The target is the two-component-system connector protein AriR from Enterobacter; the sequence may cover only one of its domains.

Target sequence: MSKAMTQQTYNFEALHDKGLAEHFLNAGRHLNGEAEVLGSAIRCILLTGDNLSNKEIILQLIHALEITEEPEACDVIRNTLEIVVGFTRDDI

Starting nanobody: EVQLVESGGGLVQAGGSLRLSCAASGSDLNFVWERWYRQAPGKQRELVASIVGESKLYYVDSVKGRFTISRDNAENTLYLQMNSLKPEDTAVYYCWDLDVNGDVNSYWGQGTQVTVSS

Co-folded model of the target and the binder:
């Protein structure tokens, strides 16, 4: 009866963007909060039946950031969004 | 095709104010994440302020209470109102926008110089 875990047990292998998946798999505990946020976004997308893409993840993360008020939680979501956008498009 | 053009920079005395504008040209844009950065000589570019979605604002601590980021959707223009300016605010200011209409694309402006004299 597993639900989302706090470890690197989220199925990042479901991502079509293998670079993004490897980034989170290789980060270990350095991105624990960000991995949780990404895993939650992935789960939400999959449960609705939508295609799992970096764009859908970005939109889900933007929504999460808009409704989150705790500053520390916002920082984690914002950092996750930075990473996903970075793998979706080359930023400076 | 898409261009961001900053304006409103200049020379100002400490304690003064400036309003920066970032006008976007192009059609069919859906900006969901907009930011101002600055880069002082010899330093790395740093985030100053951002808007995510409609109203999720962020400011770096050094500008809180002095700077206000805002957007005019009708003019497709991002603003940075800068009050109580200090010499350490001297930098080239850049806008950045993320468009999600179709593919995900980000865009940078060319920068506008802000110089604050003591």
């Amino acid at each position: 009866m597993s639900k989302a875990m706090t470890q690197q047990t989220y199925n990042f292998e479901a991502l079509h963007d293998k670079g993004l998946a490897e980034h989170f798999l290789n980060a270990g505990r350095h991105l624990n909060g960000e991995a949780e946020v990404l895993g939650s976004a992935i789960r939400c997308i999959l449960l609705t039946g939508d295609n799992l893409s970096n764009k859908e993840i970005i939109l889900q993360l933007i929504h999460a950031l808009e409704i989150t008020e705790e500053p520390e939680a916002c920082d984690v979501i914002r950092n996750t969004l930075e990473i996903v956008v970075g793998f979706t498009r080359d930023d400076i | 095709e898409v261009q961001l053009v900053e304006s409103g920079g200049g020379l100002v005395q400490a304690g003064g104010s400036l309003r920066l504008s970032c006008a976007a040209s192009g059609s069919d844009l859906n900006f969901v994440w907009e930011r101002w950065y600055r880069q002082a000589p010899g330093k790395q570019r740093e985030l100053v302020a951002s808007i995510v979605g409609e109203s999720k604002l962020y400011y770096v601590d050094s500008v809180k209470g002095r700077f206000t980021i805002s957007r005019d959707n009708a003019e497709n223009t991002l603003y940075l109102q800068m009050n109580s300016l200090k010499p350490e605010d001297t930098a080239v200011y850049y806008c950045w926008d993320l468009d999600v209409n179709g593919d995900v694309n980000s865009y940078w402006g060319q920068g506008t110089q802000v110089t604050v004299s003591s």

Every structure and every change in binding described here is computed, and none has been measured.

## L98F, in CDR3

What happens when the binder's Leu98 becomes phenylalanine? (Residues are counted straight along each chain, not by an antibody numbering scheme.) The mutant is predicted to bind much more weakly, so the starting design remains the baseline. There, Leu98 packs against the target's Val85. With phenylalanine the model finds no pose it can trust, so the new contacts can't be read. Phenylalanine is larger as well as aromatic, and the space beside Val85 may not admit it.

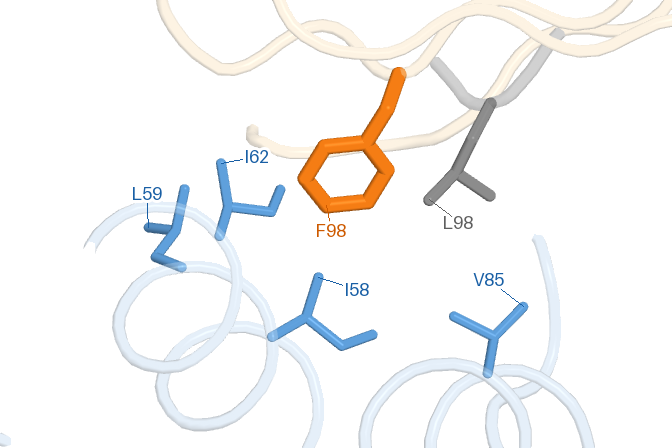
L98F, with the old side chain in gray, the new one in orange and the target's Ile58, Leu59, Ile62 and Val85 in blue. Throughout, dashed lines are the polar contacts of just the one model drawn; the text counts only contacts that most of the models share.

## K56L, in CDR2

Can a greasy leucine stand in for Lys56? This substitution is expected to hurt badly, and the baseline is unchanged. Lys56 packs on the target's Leu65 and Glu66, and its side chain hydrogen-bonds to the backbone of Thr68. Leucine could still pack, but it can neither make that hydrogen bond nor offer a positive charge near Glu66, which probably matters. The mutant's own pose is too uncertain to show more.

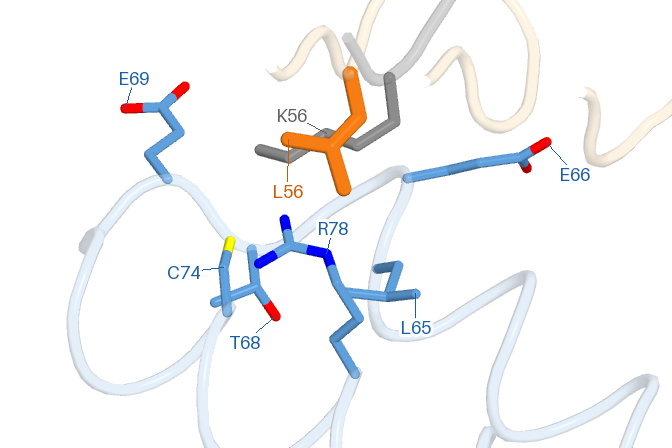
K56L beside the target's Leu65, Glu66, Thr68, Glu69, Cys74 and Arg78.

## V100T, in CDR3

Does Val100 tolerate threonine, a side chain of similar size but more polar? The mutant is predicted to bind far more weakly, and the baseline stands. In the baseline, Val100 contributes a hydrogen bond from its backbone to the target's Lys55, something threonine could in principle also do. No reliable pose emerges for the mutant, so the contacts leave the size of this loss unexplained.

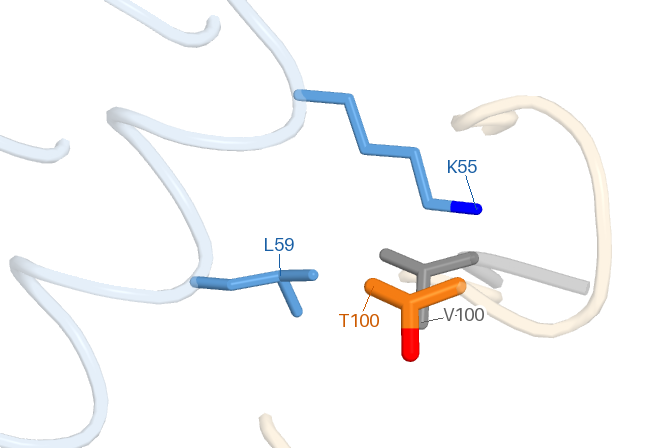
V100T near the target's Lys55 and Leu59.

## G102P, in CDR3

What if Gly102, another residue whose backbone hydrogen-bonds to the target's Lys55, becomes proline? The substitution is expected to hurt, though less drastically than a collapse of the interface would, and it is not kept. The hydrogen bond to Lys55 survives. Elsewhere, the binder's Trp108 stops packing on the target's Ile92. Whether that accounts for the weaker prediction is unclear from the contacts alone.

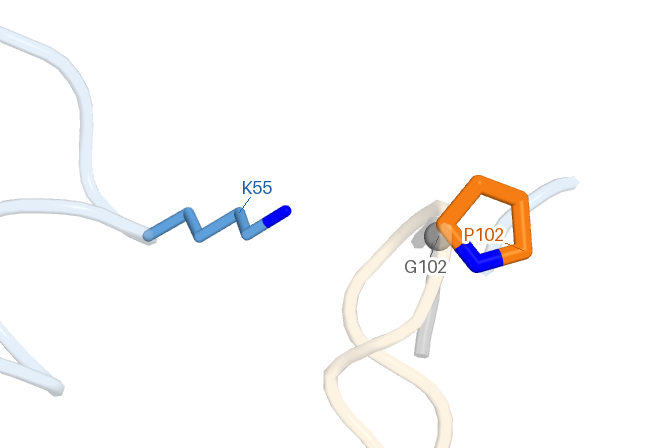
G102P beside the target's Lys55.

## G53R, in CDR2

Gly53 has only slight contact with the target's Ile62 and Glu66. What does a long, positively charged arginine do there? It is expected to help: the mutant is predicted to bind more tightly and becomes the new baseline. Arg53 forms a salt bridge with Glu66, and Val100 now packs on the target's Leu59. In exchange, the backbone hydrogen bond from Glu54 to Glu66 goes, as does Trp108's packing on Ile92. The likeliest reason for the gain is opposite charges meeting at Glu66.

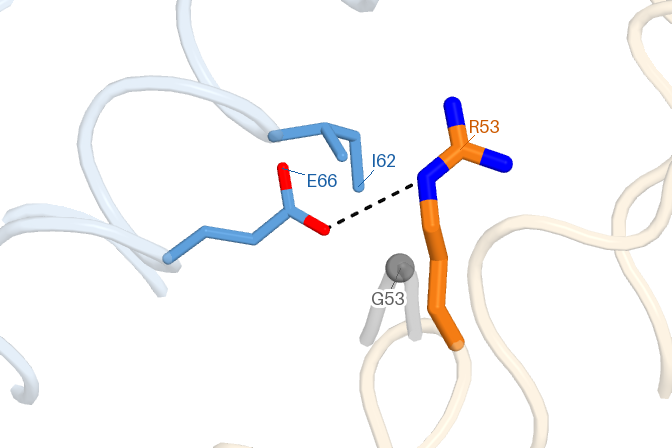
G53R, with the target's Ile62 and Glu66.

## S50P, G102R and S106L, in CDR2 and CDR3

How does the binder fare with all three of these substitutions at once? It is predicted to bind much more weakly, and the baseline stays put. Before the change, Ser50 only grazes the target's Arg78, Gly102 holds Lys55 through its backbone, and Ser106 has no lasting contact. The model gives no dependable pose afterward. One possible factor is that Arg102 brings positive charge close to Lys55, but the substitutions came together and none can be singled out.

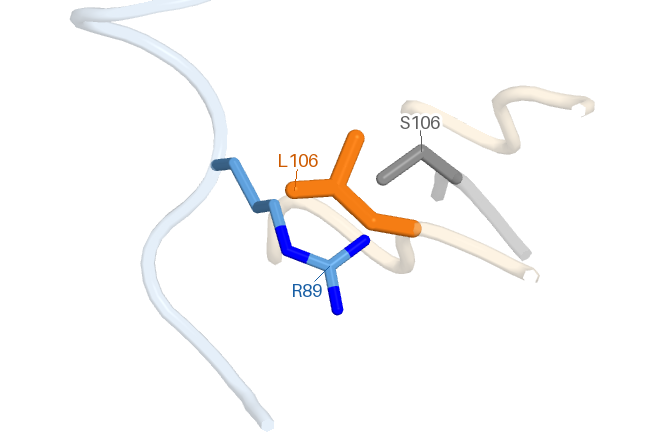
S106L laid onto the baseline's pose, near the target's Arg89.

## R35N, R53A and K56D, in CDR1 and CDR2

What is left if three positive charges are removed together? Very little, it seems: the mutant is expected to be hurt severely, and the baseline is retained. Arg35 and Arg53 form salt bridges with the target's Glu82 and Glu66. Lys56 packs on Leu65, Glu66 and Cys74, and hydrogen-bonds to the backbone of Glu66 and Thr68; its own backbone bonds to Arg78. The mutant's pose can't be trusted, but losing positive charge opposite acidic residues is a plausible cause. How the blame divides among the three is unknown.

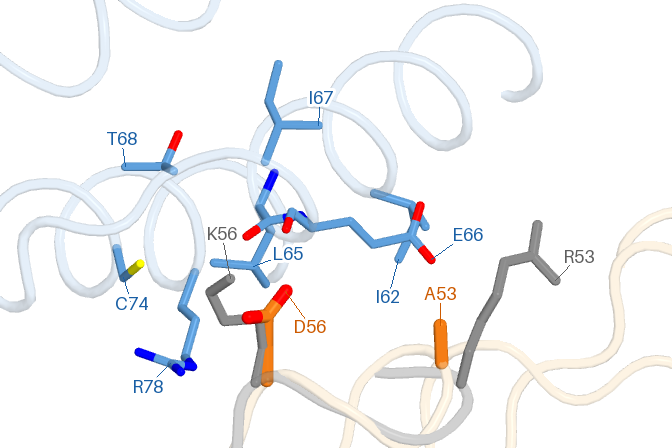
K56D and R53A laid onto the baseline's pose, with the target's Ile62, Leu65, Glu66, Ile67, Thr68, Cys74 and Arg78.

## V104F, in CDR3

Would a bigger greasy side chain at Val104 cover more of the target? The mutant is predicted to bind far more weakly, so the baseline does not move. Val104 packs among the target's Lys55, Ile58 and Thr88. Phenylalanine leaves the model without a confident arrangement, perhaps because it is too large for the room that valine fills.

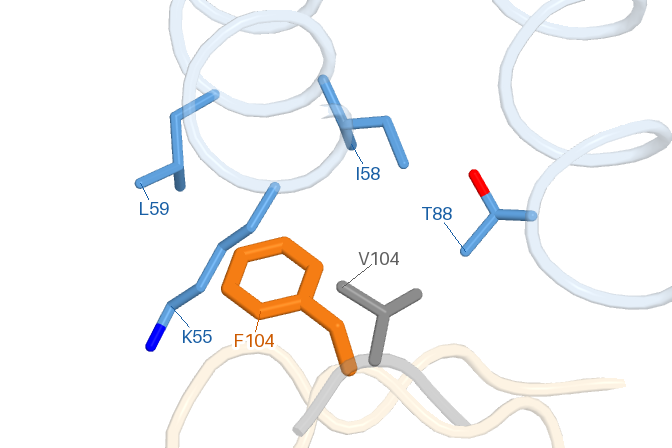
V104F among the target's Lys55, Ile58, Leu59 and Thr88.

## L98I, in CDR3

Leu98 again: what about isoleucine, equally greasy and equally large but branched differently? The mutant is predicted to bind more weakly, and leucine is kept. Both side chains pack on the target's Val85, so the listed contacts do not explain the difference. Side-chain shape may matter here, though that is only an inference.

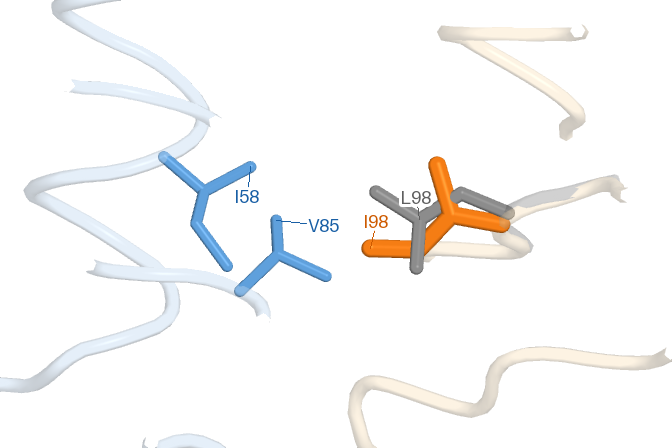
L98I beside the target's Ile58 and Val85.

## S106A, in CDR3

Does Ser106 need its hydroxyl? Removing it is expected to make no real difference, and the baseline keeps its serine. In this baseline Ser106 has no steady contact with the target, so there is little to lose. Ala106 does pack on the target's Arg89, yet that brings no predicted benefit.

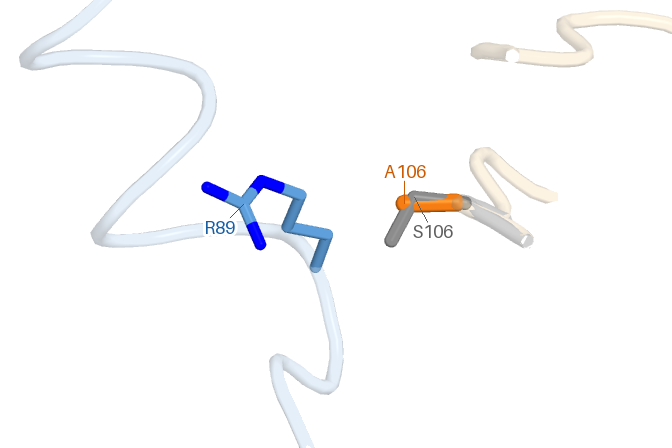
S106A near the target's Arg89.

## V52H, in CDR2

Val52 packs on the target's Ile62 and Leu65. Can histidine, which is larger, polar and aromatic, take its place? The substitution is expected to hurt a great deal, and it is dropped. No trustworthy pose is available for His52. Its bulk, in a spot that holds a small side chain, is one likely problem.

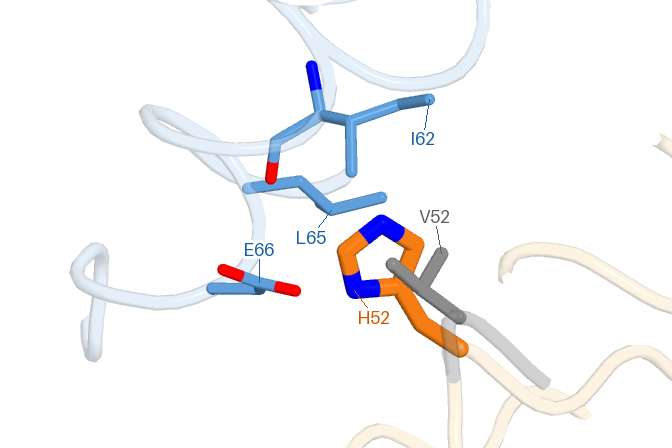
V52H with the target's Ile62, Leu65 and Glu66.

## V52T, in CDR2

And threonine at the same position, close to valine in size but carrying a hydroxyl? This mutant is predicted to bind more tightly, and it becomes the baseline. Thr52 still packs on Ile62, trades Leu65 for Glu66, and adds a hydrogen bond to Glu66. Trp33 also gains packing on the target's Ile62 and Arg78, and Glu54 regains its backbone hydrogen bond to Glu66. There are costs: Arg53's salt bridge with Glu66 and Val100's backbone hydrogen bond to Lys55 both disappear. A small side chain that can also hydrogen-bond seems to suit this spot.

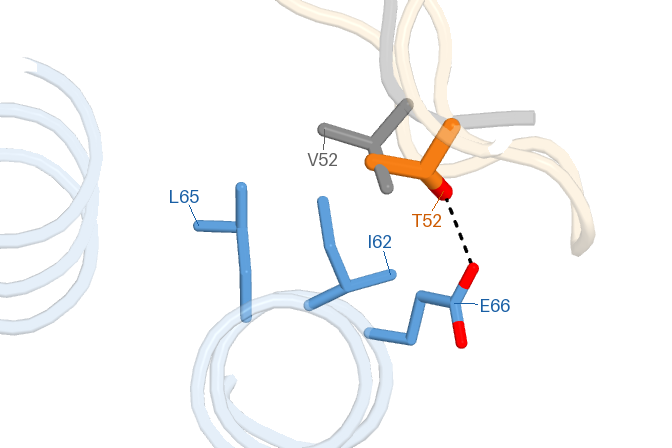
V52T with the target's Ile62, Leu65 and Glu66.

## N30D, R35K and E54K, in CDR1 and CDR2

What do these three substitutions do as a set? Together they are expected to help, and the mutant takes over as the baseline. Residue 30 has no steady target contact before or after. Lys35 keeps the salt bridge that Arg35 made with Glu82. Lys54, like Glu54, packs on the target's Glu66 and hydrogen-bonds to it through the backbone. Val100 recovers its backbone hydrogen bond to Lys55 but no longer packs on that residue. Replacing a negative charge with a positive one beside Glu66 is an appealing explanation, but no mutant separates E54K from the other two.

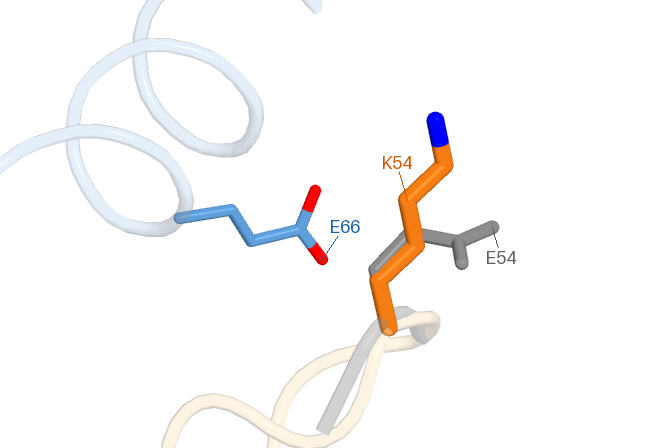
E54K beside the target's Glu66.

## Y58D, in CDR2

Tyr58 packs on the target's Arg78. Is an acid better there? The mutant is predicted to bind about as well as the baseline, which therefore stays. Asp58 packs on Arg78 and forms a salt bridge with it, but it also sits close to the target's Asp75, which has the same charge. Attraction and repulsion may roughly cancel.

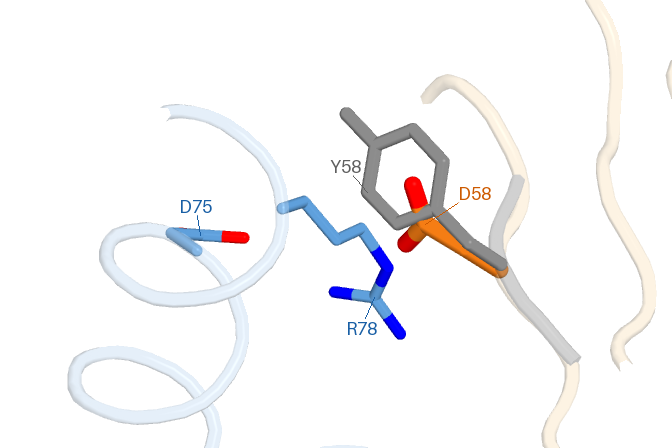
Y58D between the target's Asp75 and Arg78.

## W33R, Y58Q and S106K, in CDR1, CDR2 and CDR3

What if Trp33, Tyr58 and Ser106 all change together? The mutant is predicted to bind much more weakly, leaving the baseline as it was. Trp33 packs across the target's Ile62, Arg78, Leu81, Glu82 and Val85, Tyr58 packs on Arg78, and Ser106 now hydrogen-bonds to Asp90 through both side chain and backbone. The new pose is unreliable. Losing tryptophan's broad aromatic surface could well contribute, but its share can't be isolated.

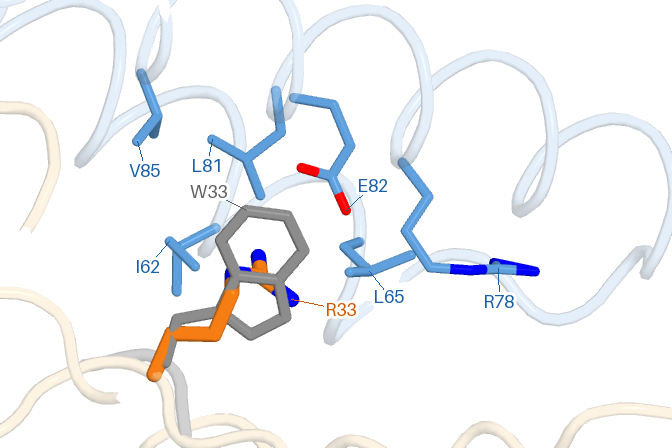
W33R laid onto the baseline's pose, with the target's Ile62, Leu65, Arg78, Leu81, Glu82 and Val85.

## V32I, W33V and K56S, in CDR1 and CDR2

Can smaller side chains at Trp33 and Lys56 work alongside a slightly larger one at Val32? This combination is expected to hurt severely, and it is not adopted. Val32 packs on the target's Ile62, Trp33 has the wide contacts just described, and Lys56 packs on Leu65 and Glu66 while bonding to the backbone of Thr68. Valine and serine are too small to cover as much surface, a probable factor, though the mutant has no firm pose and the substitutions are not separated.

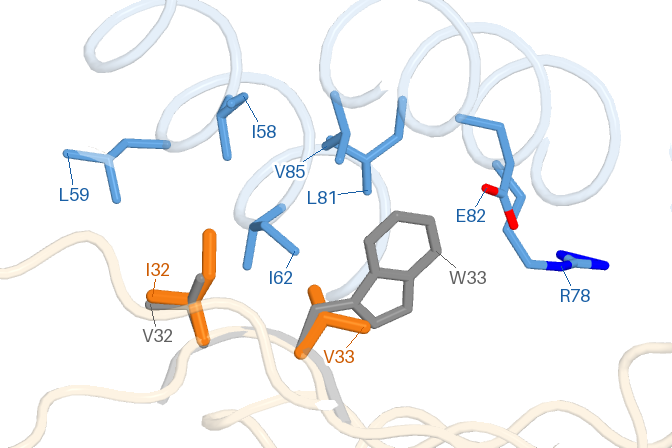
W33V and V32I laid onto the baseline's pose, with the target's Ile58, Leu59, Ile62, Arg78, Leu81, Glu82 and Val85.

## N105H, in CDR3

Does histidine improve on Asn105, which packs on the target's Asp91? Binding is predicted to stay about the same, and asparagine is kept. His105 packs on the neighboring Asp90 instead, so one modest contact replaces another.

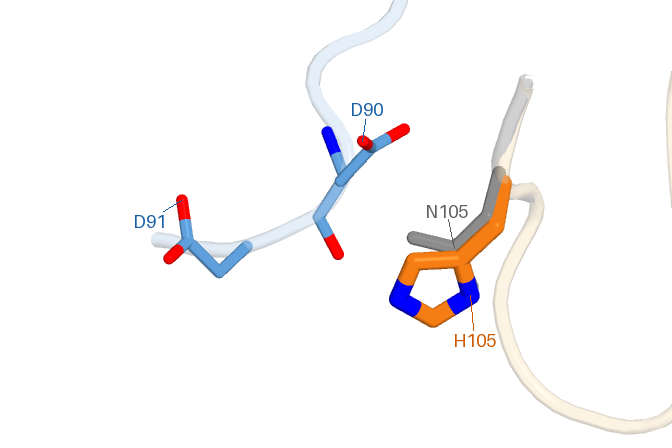
N105H near the target's Asp90 and Asp91.

## The best design and what this target wants

The best design is the baseline carrying G53R, V52T, N30D, R35K and E54K, and it is predicted to bind far more tightly than the starting nanobody.

Final sequence: EVQLVESGGGLVQAGGSLRLSCAASGSDLDFVWEKWYRQAPGKQRELVASITRKSKLYYVDSVKGRFTISRDNAENTLYLQMNSLKPEDTAVYYCWDLDVNGDVNSYWGQGTQVTVSS

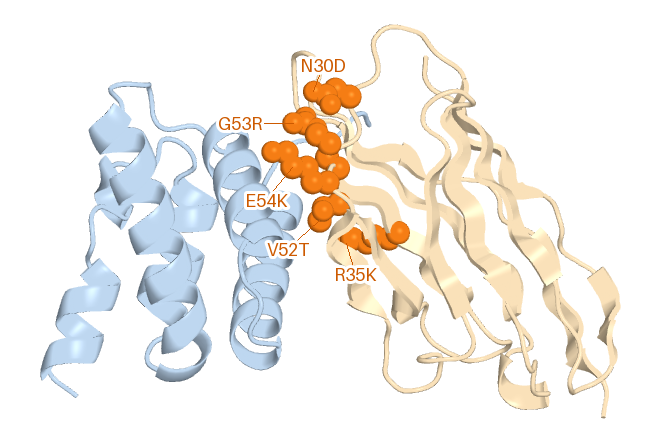
The whole final complex, with the target in pale blue, the binder in pale orange and the side chains that differ from the start as orange spheres.

The predictions favor positive charge facing the target's acidic residues. Arg53 helps on its own near Glu66; Lys54 and Lys35, near Glu66 and Glu82, arrive in a set that helps. Lys56 should stay, since leucine alone is predicted to be very costly.

Position 52 favors a small side chain with a hydroxyl: threonine over valine, and either over histidine. In CDR3, the predictions favor leucine at 98 and valine at 100 and 104, and they warn against phenylalanine at 98 or 104. Gly102 is better left alone than made proline.

Trp33 has the broadest contacts and looks worth keeping, but it was only ever changed in company, so its importance is inferred. Positions 58 and 105 look tolerant of the single changes tried. So does 106, although alanine was tried there before Ser106 gained its hydrogen bonds to Asp90.